# Side-chain substitutions in a minibinder against PdeM

The target is the ligase-associated DNA damage response endonuclease PdeM from Pseudomonadota.

Target sequence: MADEREVLVAGEPVLLHAERALFWPRARTLVIADLHLGKADHFRRAGIALPVGGTSHDLERLDALLELTGAERLLVLGDLLHGEIPEAPWLARWYAFRNRWASLLVDVVAGNHDRVLRRHPERAASMGLTLHAPYVHEAPFLFVHAAEDAPVGGEGYVLAGHLHPVLRLPGLPRLPVFRFADVGILPAFTTFAGGMPFDPVRDERVFVCAPGALVEMPVA

Starting binder sequence: MKLKDPQDQRYFDLYLEIYNRIAARLAGMGPGDDPGEIRAHEDMLAHLGNVLQALIERDARRREAAQ

Structure prediction before any mutation:
Amino acid sequence: MADEREVLVAGEPVLLHAERALFWPRARTLVIADLHLGKADHFRRAGIALPVGGTSHDLERLDALLELTGAERLLVLGDLLHGEIPEAPWLARWYAFRNRWASLLVDVVAGNHDRVLRRHPERAASMGLTLHAPYVHEAPFLFVHAAEDAPVGGEGYVLAGHLHPVLRLPGLPRLPVFRFADVGILPAFTTFAGGMPFDPVRDERVFVCAPGALVEMPVA
Amino acid sequence: MKLKDPQDQRYFDLYLEIYNRIAARLAGMGPGDDPGEIRAHEDMLAHLGNVLQALIERDARRREAAQ
């Protein structure tokens, strides 16, 4: 049984995955948010002990999702990078990933931590990326990094990242979630991400990402 | 299983569904799978087992207090 679930979002069928990704079959597009390449490596170099995660782990999770979905495009809703781009060991891992998926189109809606890529588009090109800002409109969706980046009066159901939504569940670790209300918010893709807890509102749909399980929070 | 408190019922239904999906996934995993992934599944099942039991005990206490 797949750890995925078909959901209608703005009337469009998409597949939500427990591995914190949304697959849009009609566009053959895998959508993720907040990959934060280099974040775990940065913390480890600072001497902070981390139990699990890192760039290689997150790229292996992407490999599995791309094999599973057959996606022809990866769309990243901002924060592809964590911090500036020095000559970092994670770049070699990224280039290895790009070589494994040489035909994959990679589109990025630029986020807060991607400013060096915005200032230096030749670096984005060398990483095999196409940058967009502040949004990508592909009906019925309006893809942004953060919901406030959506144009005033713009068309499409907003899909965003940035907030790193997690659900505080009694007796459990915080779990990342997809949230669908007036806008849709994806969980942070990276397994090394602090999250922003929230209280679900009445007409919101919340999908919990647990290891090996994607489950909708029951309504009241 | 029916609990008296509707909010407890929402958590119970959610936790049980997550539990069952993880258990099914773990049963299909073997030596070729990443040991860290297996451990993450096992750890989450332990957490879920504990909270499911706690909800059952909380319901029993609520029923007793209502008498």

Every structure and every verdict on binding here is computed, not measured.

## H41K

H41K, in the binder's second helix, is predicted to improve binding. His41 rests against Pro211 and Gly212 in a target loop, while lysine keeps only the proline contact. The shorter reach across the loop does not itself explain the gain, but a flexible chain may settle beside the proline more easily than a rigid ring. This variant becomes the parent.

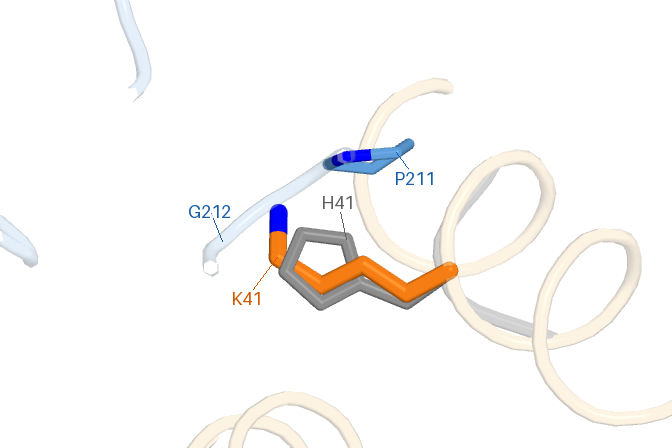
H41K beside target Pro211 and Gly212, with the old side chain in gray, the new one in orange and target residues in blue. The close-ups each come from a single predicted structure, whose polar contacts are dashed; only those that persist from model to model count as bonds in the text.

## I22F

With I22F in the first helix, the modelled interface deteriorates sharply. Ile22 lies against target Pro211 in the parent, but the variant cannot be placed reliably on the target, so its contacts are unknown. The phenyl ring may simply be too large for this spot. Ile22 stays.

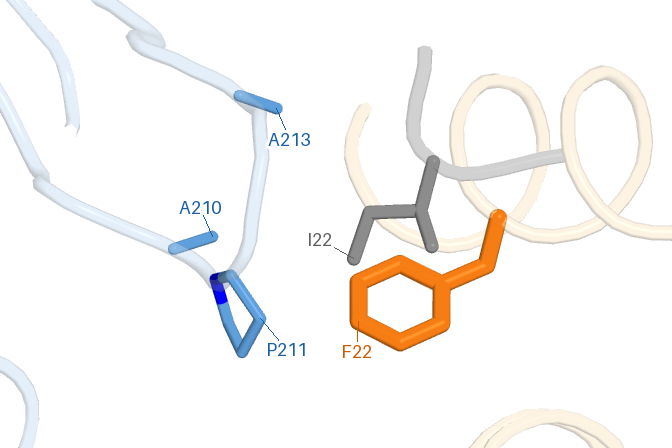
I22F with target Ala210, Pro211 and Ala213.

## E17V

Predicted affinity is essentially unchanged by E17V in the first helix. Glutamate and valine both contact target Val215, and binder Arg25 picks up contacts with target Asp3 and Gly212. The negative charge therefore looks dispensable, but removing it brings no advantage, and the parent keeps Glu17.

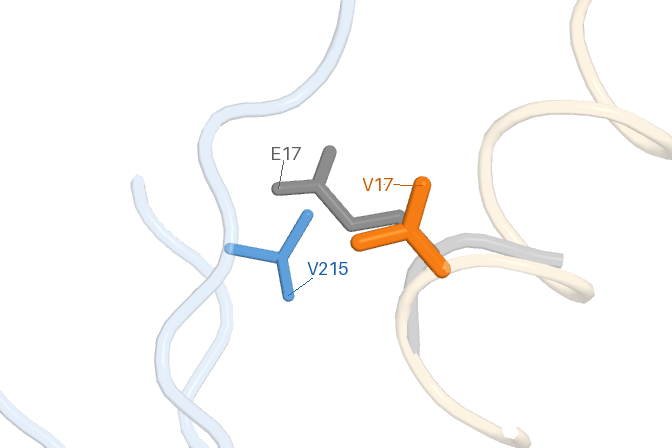
E17V next to target Val215.

## R21K

The calculation favors R21K, one turn further along the first helix. Arg21 contacts only target Ala213. Lysine retains that contact, reaches target Val215, forms a salt bridge with Asp3 and donates a hydrogen bond to the Leu214 backbone. Since the charge is the same, the benefit probably comes from how the shorter side chain positions its polar tip. Lys21 is carried forward.

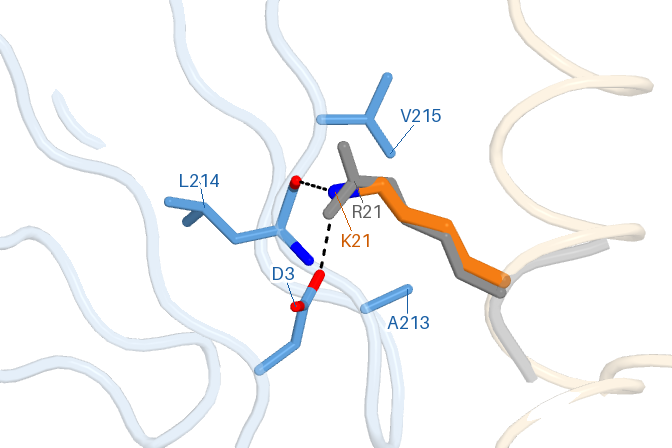
R21K among target Asp3, Ala213, Leu214 and Val215.

## I18L

Predicted affinity is higher with I18L. Both isomers sit in the first helix against Val215, on a target strand. The visible difference is at binder Arg10, which gains packing against target Met217, Pro218 and Val219. Moving the side-chain branch away from the backbone generally suits a helix and may let this one seat better. The substitution joins the parent.

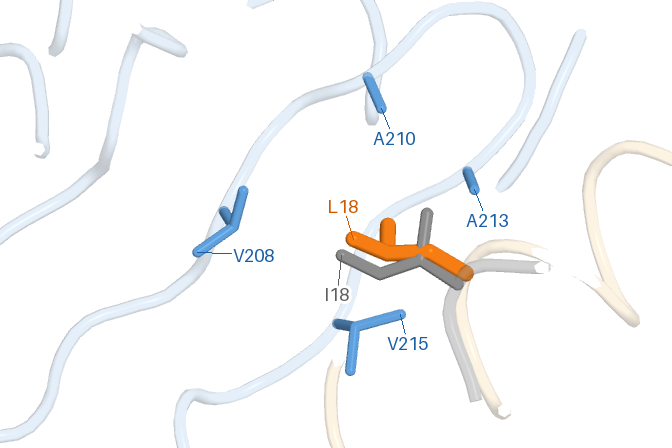
I18L with target Val208, Ala210, Ala213 and Val215.

## E17Y

E17Y is predicted to impair binding. Tyrosine keeps the contact with target Val215 and adds a hydrogen bond to target Arg5, while binder Glu37 picks up target His57. However, binder Arg10 loses target Met217 and Val219, and binder Tyr11 loses target Leu169. Accommodating the ring may cost more along the first helix than the new contacts return. Glu17 is retained.

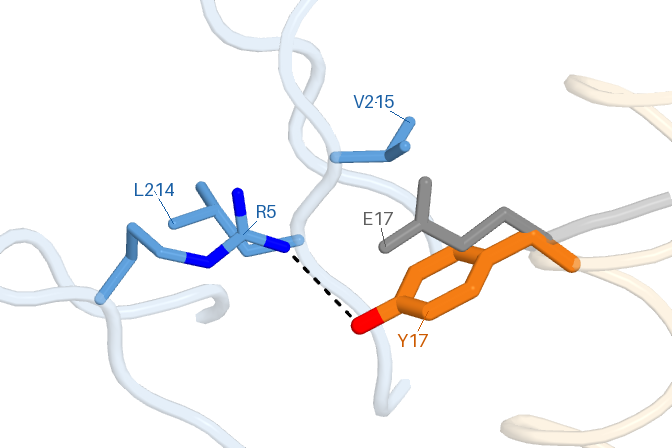
E17Y near target Arg5, Leu214 and Val215.

## R25N

The calculation is indifferent to R25N in the first helix. In the current parent, Arg25 forms a salt bridge with target Asp3 and leans on Gly212. Asparagine exchanges these for a hydrogen bond to the backbone of target Met1. Either the trade is even or neither arrangement contributes much, and Arg25 stays.

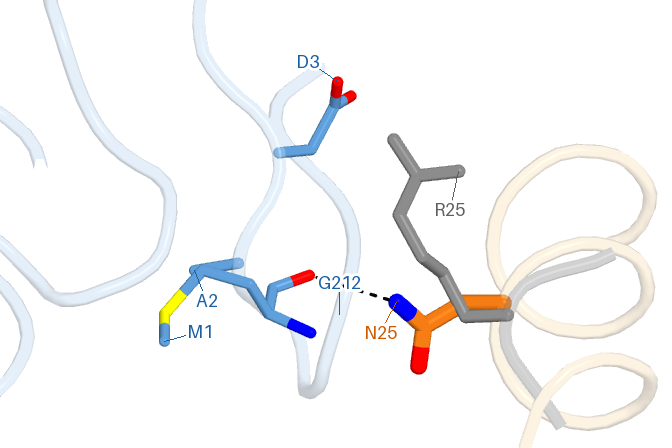
R25N with target Met1, Ala2, Asp3 and Gly212.

## E17D

The modelled interface deteriorates with E17D. Aspartate still touches target Val215, but binder Lys21 loses its contact and salt bridge with target Asp3, and binder Tyr11 parts from target Met217. Those losses need not be the cause: aspartate also offers less hydrocarbon to the valine and is a poorer helix former than glutamate. The substitution is dropped.

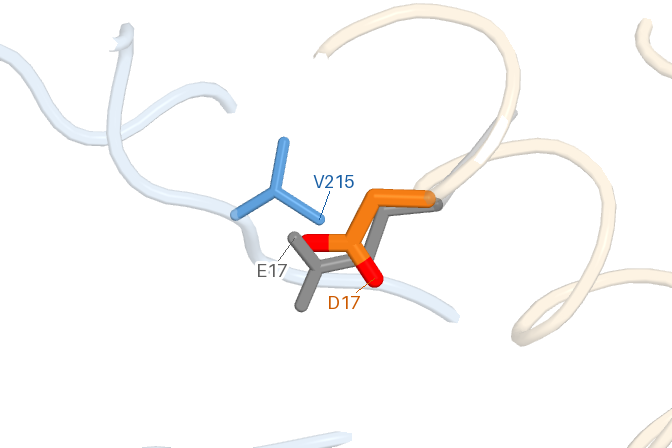
E17D beside target Val215.

## R10A

Predicted affinity is lower for R10A, near the start of the first helix. Arg10 runs along the target segment from Met217 to Ala220 and hydrogen bonds to the Pro218 backbone. Alanine only grazes that proline, and binder Tyr11 also loses target Met217. Arginine seems useful for both its long stem and its polar tip, although this variant cannot separate the two. The parent keeps it.

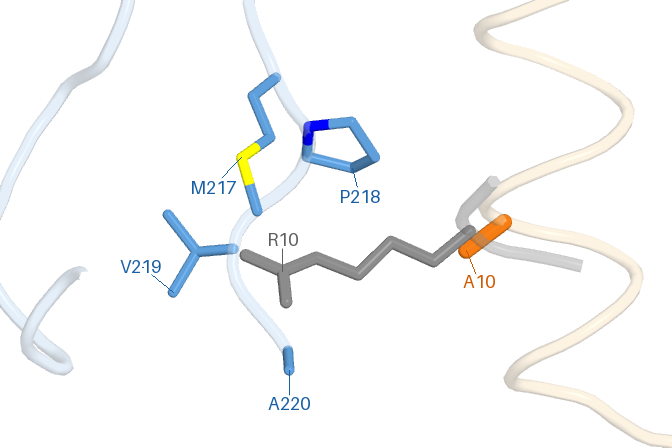
R10A along target Met217, Pro218, Val219 and Ala220.

## K41W

K41W is strongly disfavored by the calculation. Where lysine meets only target Pro211, tryptophan also touches Gly212, and neighboring binder Ala40 loses its contact with the proline. Histidine reaches the same glycine and also ranks below lysine, which suggests that rings fit this loop poorly. The bulky indole may push the second helix away. Lys41 remains.

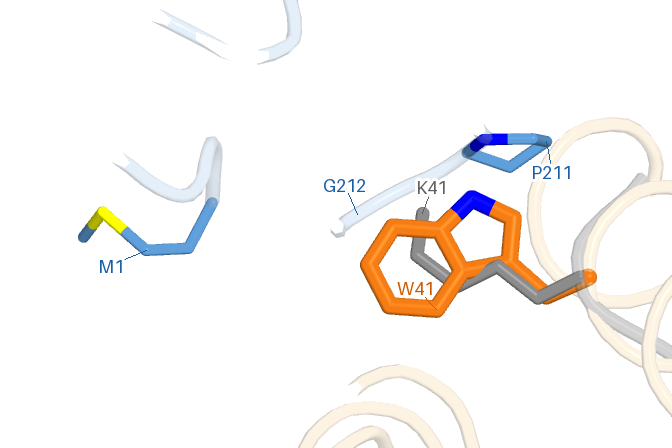
K41W with target Met1, Pro211 and Gly212.

## K4R

K4R, in a loop near the binder's N terminus, leaves predicted affinity about where it is. Neither side chain makes a consistent contact with the target, so a neutral result is unsurprising. Binder Arg25 gains a hydrogen bond to the backbone of target Met1 without apparent benefit, and the parent is unchanged.

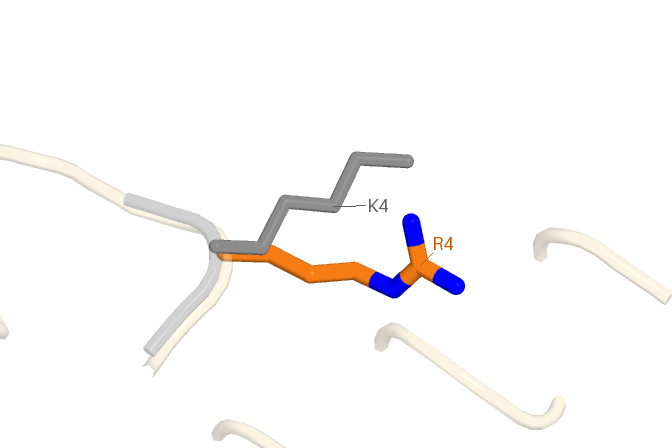
K4R, with no target residue close enough to be drawn.

## M44F

In the second helix, M44F is predicted to impair binding. Met44 spans target Pro173 and Pro211. Phenylalanine touches both and adds target Leu172, Leu175 and Ala210, but binder Ala40 comes off Pro211. Binder Arg25 also swaps its salt bridge with target Asp3 for a hydrogen bond to the Met1 backbone. Flexible methionine plausibly fills the space between the prolines with less disturbance than a ring does, and it stays.

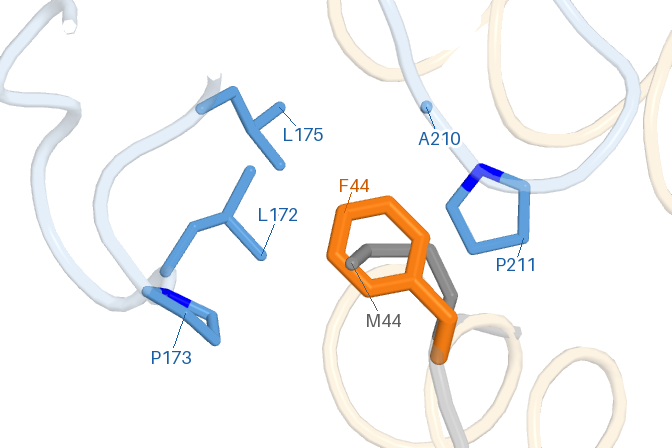
M44F among target Leu172, Pro173, Leu175, Ala210 and Pro211.

## D43T

The modelled interface neither improves nor deteriorates appreciably with D43T. Although this second-helix position adjoins binder Met44, neither aspartate nor threonine engages the target steadily, which probably explains why losing the charge matters so little. The substitution is not kept.

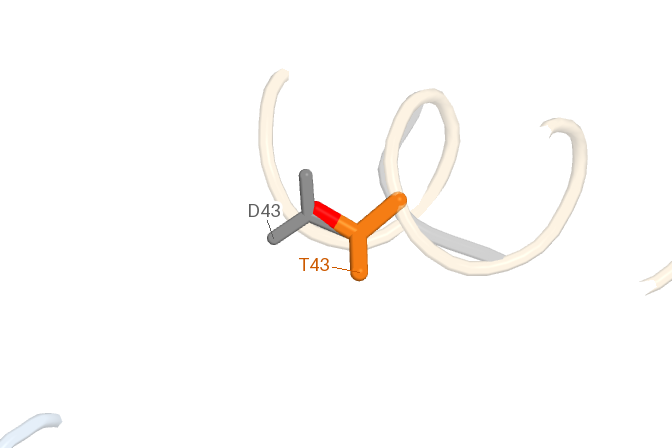
D43T, with no target residue near enough to show.

## V51A

The modelled interface improves with V51A, further along the second helix. Valine touches target Gly171 and Leu172, whereas alanine touches only the glycine, and binder Arg10 loses its packing against target Pro218. These losses do not account for the gain. A methyl group may fit more comfortably against the loop backbone, and alanine is also the better helix former. This variant is the new parent.

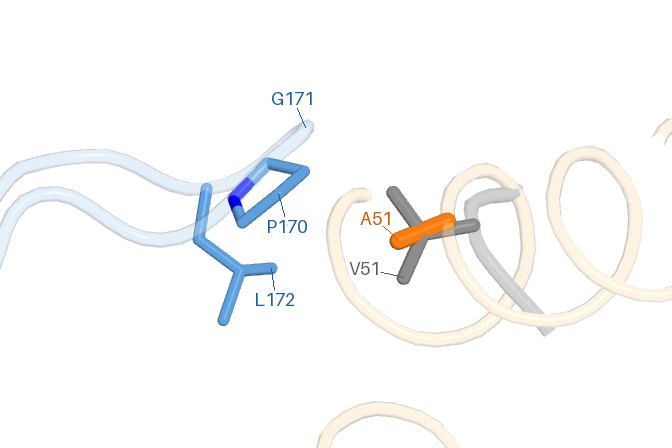
V51A facing target Pro170, Gly171 and Leu172.

## L14F

L14F gives lower predicted affinity. From the first helix, Leu14 reaches into a hydrophobic patch made of target Leu169, Val208, Val215, Met217 and Pro218. Phenylalanine keeps all of these and adds Glu216, but binder Arg10 loses target Met217 and Val219 along with its hydrogen bond to the Pro218 backbone. The larger ring may wedge that end of the interface apart. Leu14 is retained.

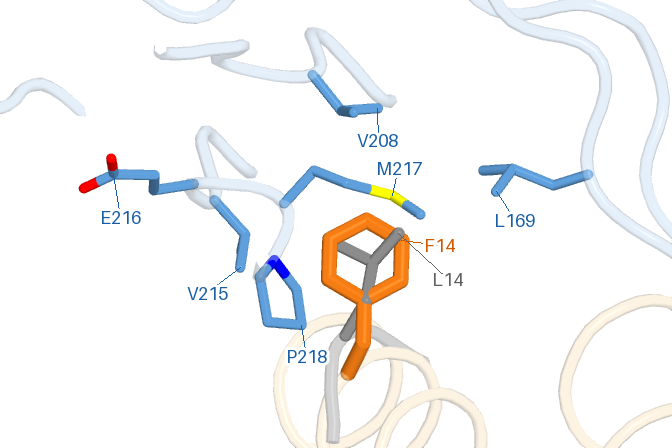
L14F with target Leu169, Val208, Val215, Glu216, Met217 and Pro218.

## Y15W

Y15W, next along the first helix, is predicted to impair binding severely. Tyrosine lies against target Leu169 and Leu172 and hydrogen bonds to the Pro170 backbone. Tryptophan touches all three but loses the bond. Binder Arg10 again gives up target Met217, Val219 and its hydrogen bond to Pro218. The missing hydroxyl and the wider ring could both contribute, and Tyr15 stays.

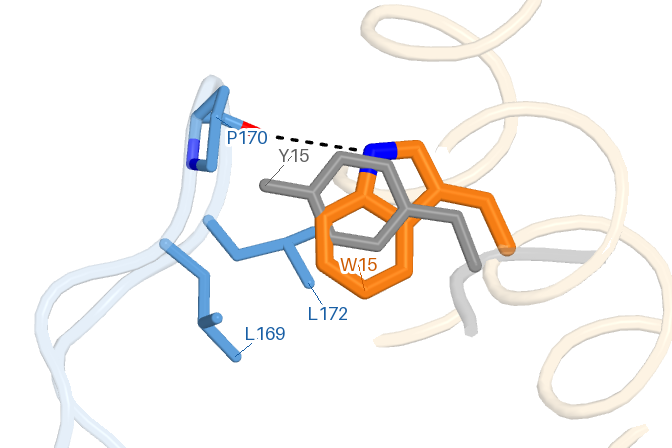
Y15W against target Leu169, Pro170 and Leu172.

## K21Q

Predicted affinity holds roughly steady with K21Q. Glutamine loses the salt bridge to target Asp3 and the Val215 contact, gains target Ala2, and preserves both the Ala213 contact and the hydrogen bond to the Leu214 backbone. Lysine and glutamine share that bond and the starting arginine lacks it, so it may matter more than the charge. The parent keeps Lys21.

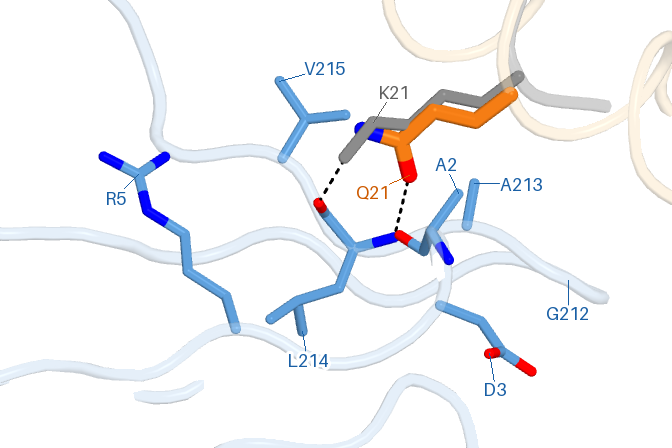
K21Q with nearby target residues including Ala2, Asp3, Ala213, Leu214 and Val215.

## The final design and what the predictions favor

The best design combines H41K, R21K, I18L and V51A. Its predicted affinity is far higher than that of the start, and its interface is modelled with confidence.

Final binder sequence: MKLKDPQDQRYFDLYLELYNKIAARLAGMGPGDDPGEIRAKEDMLAHLGNALQALIERDARRREAAQ

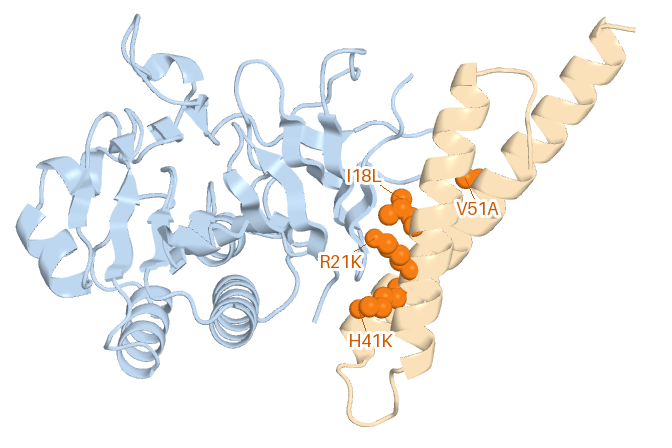
The whole final complex, with the target in pale blue, the binder in pale orange and side chains that differ from the start as orange spheres.

The predictions favor a first helix that covers the target's hydrophobic surface with medium-sized aliphatic side chains: binder Leu14 in the patch around target Leu169 and Met217, Leu18 on target Val215, and Ile22 by target Ala213. Around these, they favor side chains that hydrogen bond to the target backbone, namely binder Arg10 to Pro218, Tyr15 to Pro170, and lysine or glutamine at position 21 to Leu214. Either salt bridge to target Asp3 can be traded individually for other contacts. Binder position 17 accepts glutamate or valine but fares worse with aspartate or tyrosine.

On the second helix, the calculation prefers flexible or small residues facing the target's loops: binder Lys41 beside Pro211, Met44 between Pro173 and Pro211, and Ala51 against Gly171. Binder Tyr11, Ala40, His47 and Leu48 also line the interface but are not varied, while the substitutions at positions 4 and 43 make little difference.

The main thing to avoid is added aromatic bulk at the interface. It is disfavored at binder positions 14, 17 and 44, and strongly so at 15, 22 and 41. A larger ring often touches more of this target while other binder residues lose their hold, so judge each substitution by what happens across the whole modelled interface.